# Nanobody Substitutions Against the N-Acetyltransferase GCN5

The target is the N-acetyltransferase GCN5 from Micromonosporaceae, and the binder is a nanobody.

Target sequence: MTFEIRPAGPADGRAIAEVHRETWAATYTRWIPDVVAAYDVDRSAENWANEAAADSGHLMVAESDGTVLGFACSGPARGDDVDGAGEVYAIYVRPDRHGGGIGRALMADALGWMAGLGQPECILWVVEQSTRSRAFYESVGFRLDEGPGATEPWRGIMTVRYRRPLTKS

Starting nanobody sequence: EVQLVESGGGLVQPGGSLRLSCAASGFFLSYYNMSWVRQAPGKGLEWVSYIEAFIFLDNYADSVKGRFTISRDNSKNTLYLQMNSLRAEDTASYYCARLGHGSLTPEVWGQGTLVTVSS

All structures here are models, and whether a change helped or hurt binding was likewise computed, never tested by measurement.

## The tip of CDR2 and the middle of CDR3

The first mutant carried two CDR2 substitutions, valine in place of Ile55 and methionine in place of Phe56 (residues are counted straight along each chain, not by an antibody scheme). It ranked about level with the starting design, which stayed the reference. Ile55 had rested against the target's helix residues His20 and Trp24; Val55 kept only Trp24. Phe56 had covered Ser44, Asn47 and Trp48, whereas Met56 sat against Arg43 and Asn47. Both replacements were still hydrophobic, which may be why the pair was tolerated.

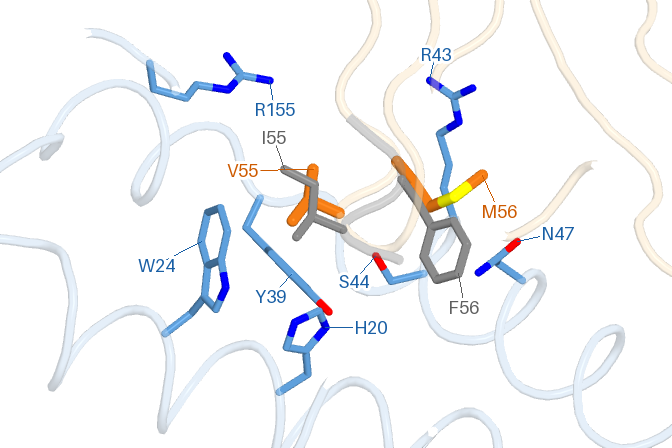
Valine in place of Ile55 and methionine in place of Phe56, near target residues His20, Trp24, Arg43, Ser44 and Asn47; the old side chains are gray, the new ones orange and the target's residues blue. Each close-up shows one of several predicted models, with close polar atoms joined by dashes; the text counts only contacts that most of the models share.

The next mutant paired serine in place of Phe56 with glutamine in place of His101, in CDR3. Predicted binding was much weaker, and the reference did not change. In the reference, Phe56 covered Ser44, Asn47 and Trp48, while His101 lay against the target's strand residue Trp125. The mutant's modelled placement was too uncertain to compare contacts. Losing a large aromatic side chain at position 56 is a plausible cause, but the two substitutions were not separated.

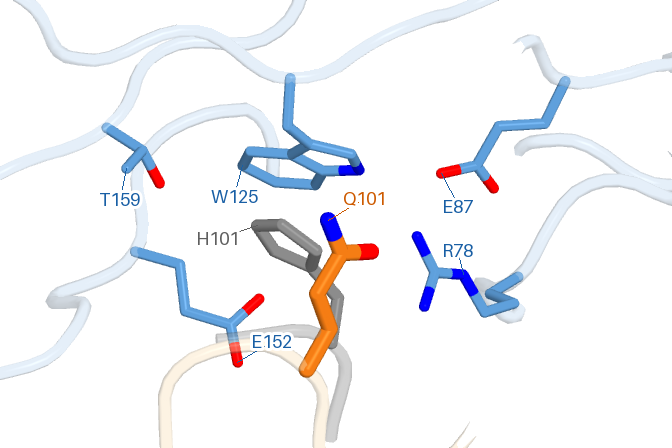
Glutamine in place of His101, with target residues Arg78, Glu87, Trp125, Glu152 and Thr159.

Asparagine in place of Ile55 was then combined with valine in place of His101. The modelled interface deteriorated, so the starting design remained the reference. Asn55 kept Trp24 but lost His20. Val101 still touched Trp125 and added Arg78, and the binder's Glu52 and Leu57 gained contacts with Trp154 and Trp24. These gains did not rescue the ranking. A polar asparagine probably suits the surface of Trp24 less well than isoleucine, though the valine may share the blame.

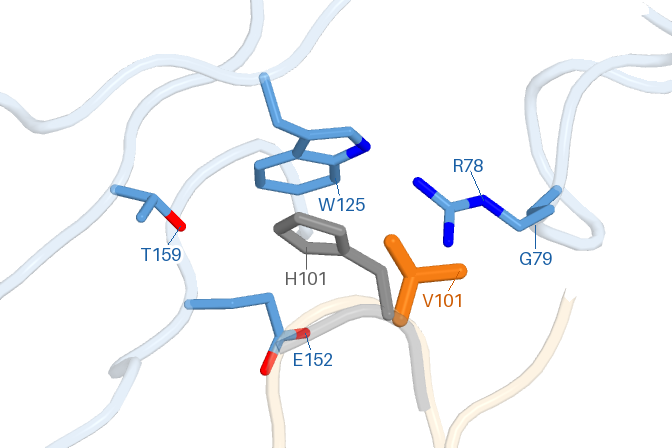
Valine in place of His101, with target residues Arg78, Gly79, Trp125, Glu152 and Thr159.

## CDR1 and its neighbors

Histidine in place of Tyr31, in CDR1, was tested alone. It was favored by the calculation, and this mutant became the new reference. Tyr31 had used its side chain to hydrogen bond to the backbone of the target's Gly57 and to pack against Tyr89. His31 still lay against Tyr89, added Ser56, and formed side-chain hydrogen bonds to Glu51 and Tyr89. The backbone hydrogen bond from position 31 to Arg78 survived. Elsewhere, Phe56 lost its packing on Ser44, Asn47 and Trp48. A likely advantage of histidine is that it kept an aromatic ring while offering a polar partner to Glu51.

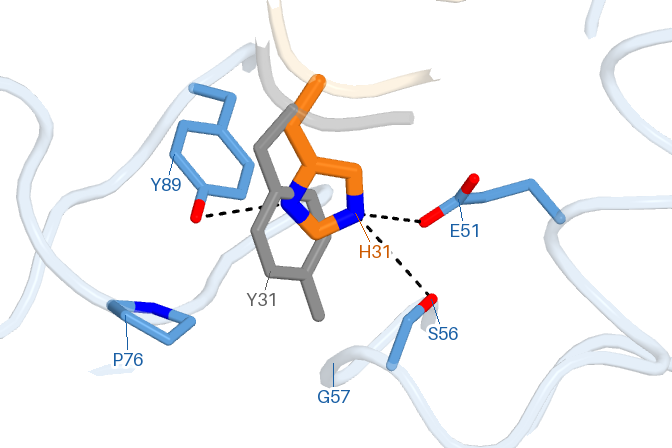
Histidine in place of Tyr31, with target residues Glu51, Ser56, Gly57, Pro76 and Tyr89.

On that background, asparagine in place of Ser30 was joined by threonine in place of Gly100, in CDR3. Predicted binding was stronger, and both substitutions were carried into the new reference. Ser30 had hydrogen bonded to Glu51; Asn30 reached both Glu51 and Ser56. Gly100 had made only marginal contact with Glu152, while Thr100 hydrogen bonded to it. Some contacts were given up, including the hydrogen bond from the binder's Glu52 to Trp154. The extra polar partners may explain the gain, but credit cannot be divided between the two positions.

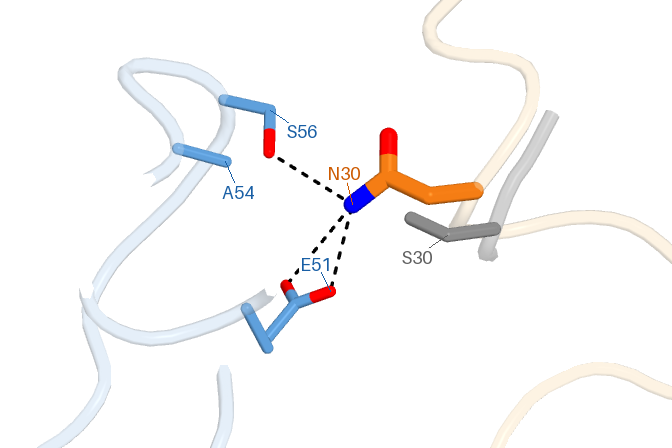
Asparagine in place of Ser30, with target residues Glu51, Ala54 and Ser56.

Leucine in place of Phe28, in CDR1, came next as a single substitution. It was predicted to be harmful, and the reference stood. Phe28 had been in contact with Ser56 and Pro76; Leu28 held only Ser56. Nearby, His31 lost its contacts with Ser56, and Asn30 exchanged its hydrogen bond to Ser56 for one to Asn47. The flat aromatic ring probably covered this loop better than leucine's smaller, branched chain.

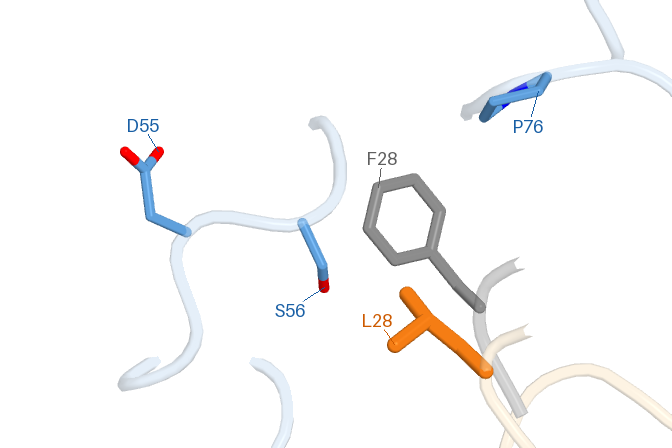
Leucine in place of Phe28, with target residues Asp55, Ser56 and Pro76.

Another mutant combined phenylalanine in place of His31 with isoleucine in place of Phe54, in CDR2. It ranked worse than the reference, which was kept. Phe31 lay against Ser56, Gly57, Pro76 and Tyr89, but it could not make histidine's side-chain hydrogen bonds to Glu51, Ser56 and Tyr89. Ile54 still covered Trp48 and Tyr89, as Phe54 had. The lost polar contacts at position 31 are a reasonable explanation, although a contribution from position 54 cannot be excluded.

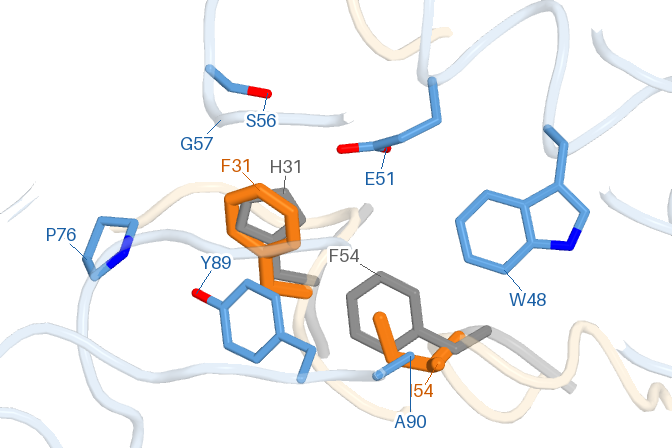
Phenylalanine in place of His31 and isoleucine in place of Phe54, with target residues Trp48, Glu51, Ser56, Gly57, Pro76, Tyr89 and Ala90.

## CDR2 and CDR3 around the target's helices and strands

Isoleucine in place of Leu57, in CDR2, was paired with glycine in place of Leu104, in CDR3. The modelled interface improved, and the reference now included both. Leu57 had lain only loosely near Val35, Ala38 and Arg155; Ile57 settled against Trp24, Ala38 and Tyr39. Leu104 had made no steady contact with the target, and Gly104 came only marginally close to Glu152 and Pro153. Glu52 also regained its hydrogen bond to Trp154. Better hydrophobic contact at position 57 is the most visible gain, but the share due to Gly104 is unknown.

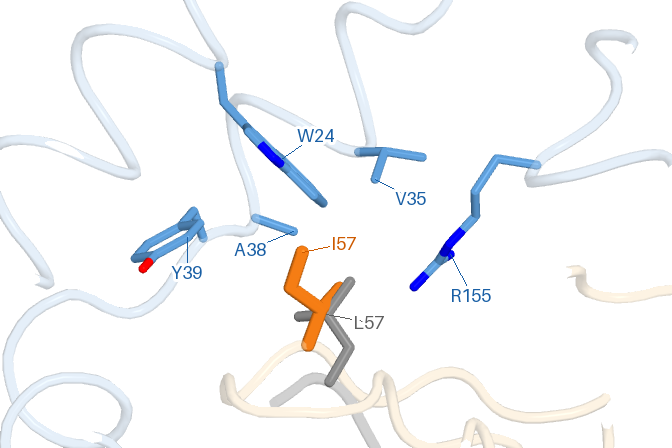
Isoleucine in place of Leu57, with target residues Trp24, Val35, Ala38, Tyr39 and Arg155.

The following mutant carried tryptophan in place of Phe28 and tyrosine in place of Phe54. Binding was predicted to be much weaker, leaving the reference as it was. Trp28 kept the contact with Ser56. Tyr54 remained against Trp48, Cys73 and Tyr89, but position 54 lost its packing on Glu51 and its backbone hydrogen bond to Asn47. His31 also lost its hydrogen bond to Glu51. Tyrosine's added hydroxyl may fit poorly in this mostly hydrophobic site, but this mutant alone could not show which substitution did the damage.

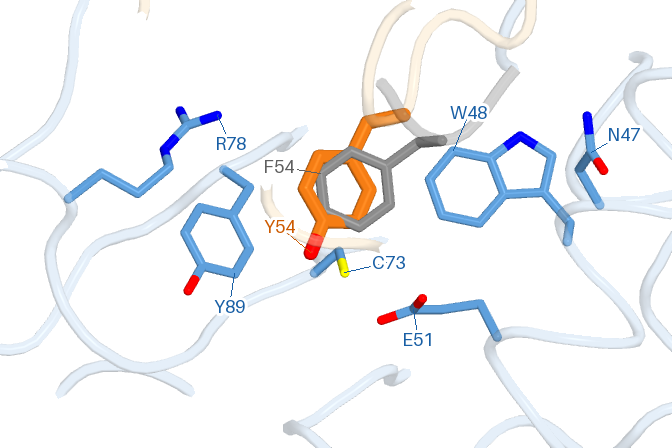
Tyrosine in place of Phe54, with target residues Asn47, Trp48, Glu51, Cys73, Arg78 and Tyr89.

Lysine in place of His31 was then combined with leucine in place of Gly102, in CDR3. This pair was strongly disfavored by the calculation and was not carried forward. Lys31 formed a salt bridge with Glu51 and still touched Ser56 and Tyr89, but the hydrogen bond to Tyr89 was gone. Leu102 packed against Trp125, Glu152 and Trp154, where Gly102 had made only marginal contact. The whole binder shifted in the model, and Glu52 lost its packing on Trp154. Leucine's bulk may have forced that shift, though lysine's missing aromatic ring could also matter.

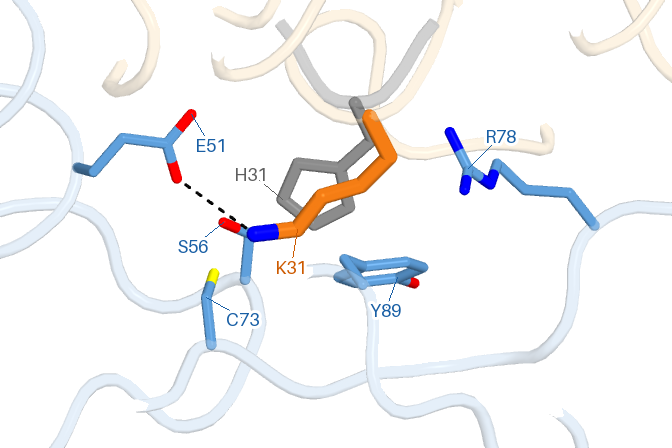
Lysine in place of His31, with target residues Glu51, Ser56, Cys73, Arg78 and Tyr89.

Phenylalanine in place of Asn33, in CDR1, was tested together with phenylalanine in place of Gly104. The mutant ranked worse, and the reference was retained. Phe33 gained little, staying at the margin of Trp154 and Arg155. Phe104 packed against Arg155, but Glu52 lost its hydrogen bond and packing with Trp154, and Asn59 lost its hydrogen bond to Arg155. The added bulk probably disturbed these neighboring contacts, without showing which phenylalanine was responsible.

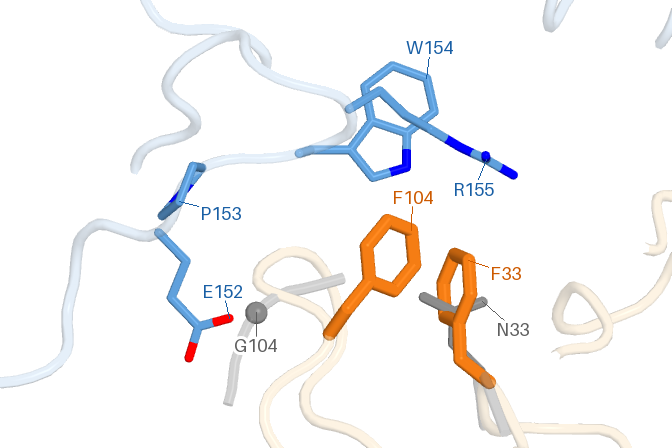
Phenylalanine in place of Asn33 and of Gly104, with target residues Glu152, Pro153, Trp154 and Arg155.

## CDR1 and CDR2 against helices and loops

Leucine in place of Phe28 returned, this time with glycine in place of Tyr32, also in CDR1. Predicted binding fell sharply, and the reference was unchanged. Leu28 kept Ser56, but Gly32 had no side chain with which to replace Tyr32's packing on Arg78. His31 lost its packing on Ser56 and its hydrogen bond to Tyr89. The missing tyrosine ring probably contributed, although the leucine had already looked unfavorable alone on an earlier reference.

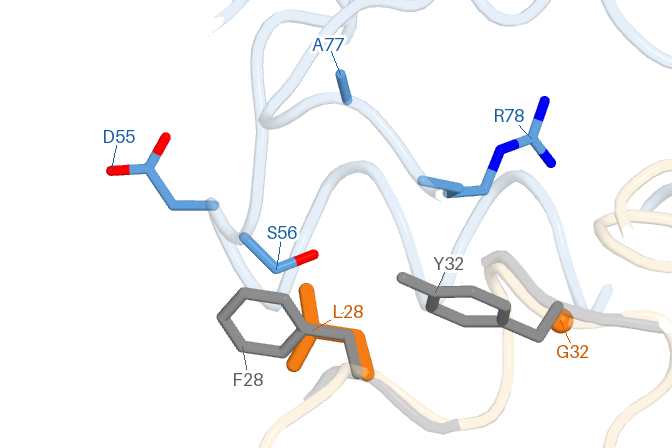
Leucine in place of Phe28 and glycine in place of Tyr32, with target residues Asp55, Ser56, Ala77 and Arg78.

Two CDR2 aromatics changed together in the next mutant: lysine in place of Phe54 and tyrosine in place of Phe56. The pair was predicted to be very harmful, so neither was kept. Lys54 gained a salt bridge with Glu51 and retained contact with Trp48, Cys73 and Tyr89. Tyr56 preserved the backbone hydrogen bonds to Asp40 and Ser44, but traded packing on Asp40 for packing on Asn47. Placing a charged chain among largely hydrophobic neighbors may have cost more than the salt bridge returned; the effect of Tyr56 remains unresolved.

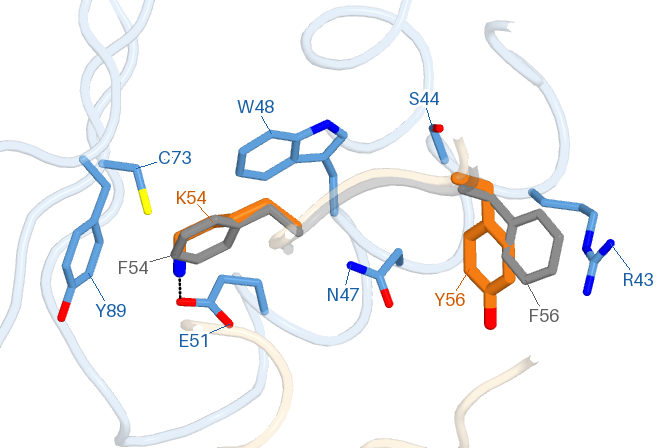
Lysine in place of Phe54 and tyrosine in place of Phe56, with target residues Arg43, Ser44, Asn47, Trp48, Glu51, Cys73 and Tyr89.

Tyrosine in place of Phe28 was a single substitution. It was predicted to be harmless, with no clear change in ranking, and the reference stayed put. Tyr28 kept the contact with Ser56 and added a side-chain hydrogen bond to the backbone of Asp55. Retaining the aromatic ring probably preserved what mattered here, while the new hydrogen bond brought no evident benefit.

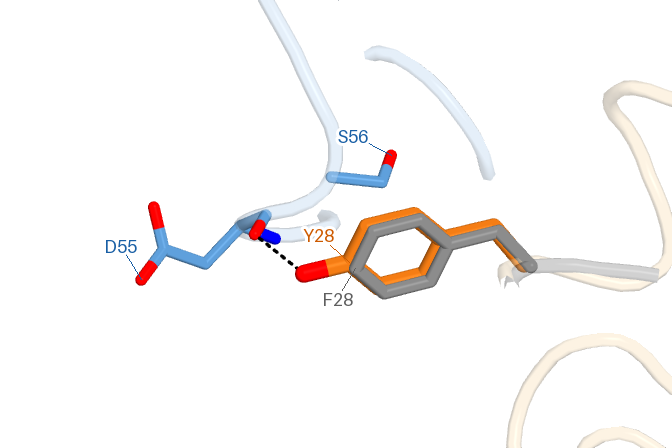
Tyrosine in place of Phe28, with target residues Asp55 and Ser56.

Tyrosine in place of Phe54 was now examined alone. The mutant ranked far worse, and Phe54 stayed in the reference. Tyr54 kept every contact listed for Phe54: the backbone hydrogen bond to Asn47 and packing on Trp48, Glu51, Cys73 and Tyr89. Around it, Ile55 lost Ser44 and Trp48, and Phe56 lost its backbone hydrogen bond to Asp40. The contacts at position 54 itself do not explain the drop; the cost of burying a polar hydroxyl is one possibility.

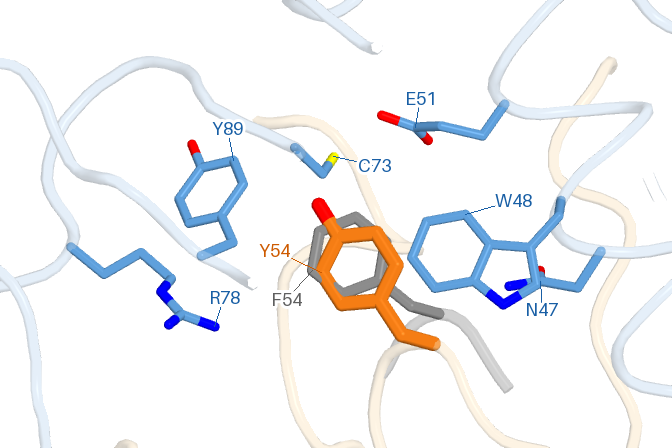
Tyrosine in place of Phe54 on its own, with target residues Asn47, Trp48, Glu51, Cys73, Arg78 and Tyr89.

Aspartate in place of His31 was coupled with serine in place of Phe56. The modelled interface deteriorated badly, and the reference did not move. Asp31 kept Tyr89 and the backbone hydrogen bond to Arg78, but its negative charge lay close to that of Glu51. Ser56 touched Arg43 and hydrogen bonded to Ser44, losing the contacts with Asp40. Charge repulsion at position 31 is a likely factor, with the loss of the Phe56 ring a second candidate.

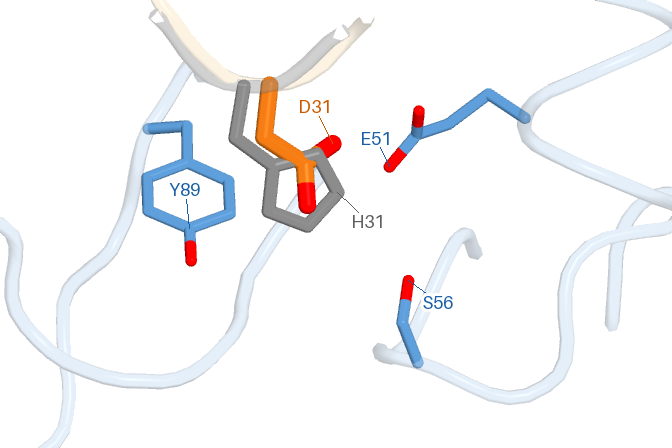
Aspartate in place of His31, with target residues Glu51, Ser56 and Tyr89.

Aspartate in place of Asn59, in CDR2, was tried alone. Its ranking was about equal to that of the reference, so it was not adopted. Asn59 had hydrogen bonded to the target's Arg155; Asp59 formed a salt bridge with the same residue. Both side chains can satisfy the arginine, which fits the lack of a clear difference.

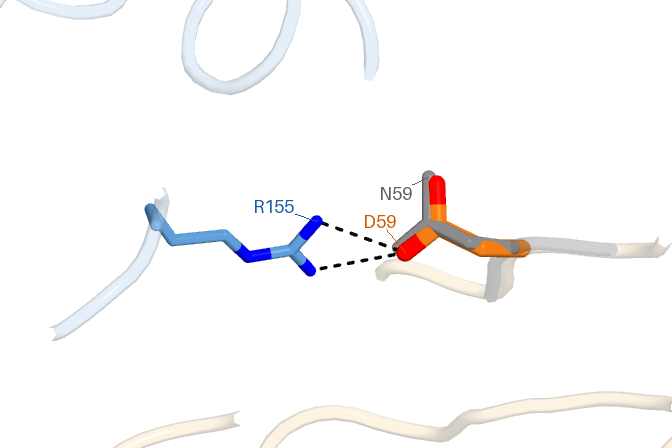
Aspartate in place of Asn59, with target residue Arg155.

## The complete interface

The best design overall was the reference with histidine at 31, asparagine at 30, threonine at 100, isoleucine at 57 and glycine at 104. Its predicted binding was much stronger than that of the starting nanobody.

Final nanobody sequence: EVQLVESGGGLVQPGGSLRLSCAASGFFLNHYNMSWVRQAPGKGLEWVSYIEAFIFIDNYADSVKGRFTISRDNSKNTLYLQMNSLRAEDTASYYCARLTHGSGTPEVWGQGTLVTVSS

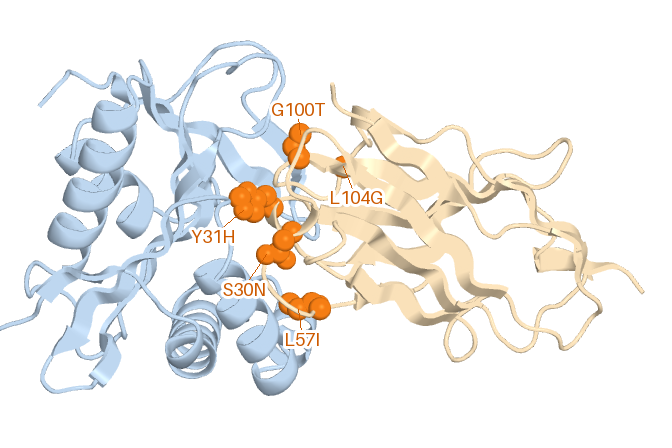
The whole final complex, with the target in pale blue, the binder in pale orange and the side chains that differ from the start shown as orange spheres.

## What this target wants from a binder

The predictions favored a hydrophobic CDR2 set against the target's helices. Position 54 was the most demanding: phenylalanine was preferred, and tyrosine alone was strongly disfavored even though its direct contacts survived. Isoleucine and lysine there also appeared in weaker mutants, but only alongside other substitutions. Isoleucine suited positions 55 and 57, near Trp24. At 56, phenylalanine remained the safest choice; methionine was tolerated beside Val55, while serine appeared in two much weaker pairs.

In CDR1, position 31 favored histidine, which joined an aromatic ring to polar contact with Glu51. Phenylalanine, lysine and aspartate each lacked part of that combination, though all three were tested in pairs. Position 28 favored an aromatic side chain: phenylalanine and tyrosine ranked alike, leucine was worse, and tryptophan was never isolated. Tyr32 appeared useful against Arg78, but its removal was tested only with another change.

Polar side chains suited the rim. Asn30 and Thr100 helped as a pair, and either asparagine or aspartate at 59 could engage Arg155. In CDR3, His101 lay against Trp125, and both mutants that replaced it ranked worse, each with a second change. Bulky residues at 102 and 104 appeared only in weaker pairs, so glycine is the cautious choice at both.

The predictions therefore advise against polar or charged replacements at 54, negative charge beside Glu51, and added bulk where CDR3 runs close to the target. The binder's Glu107 also sits near the target's Asp80, a like-charge pairing that no mutant explored.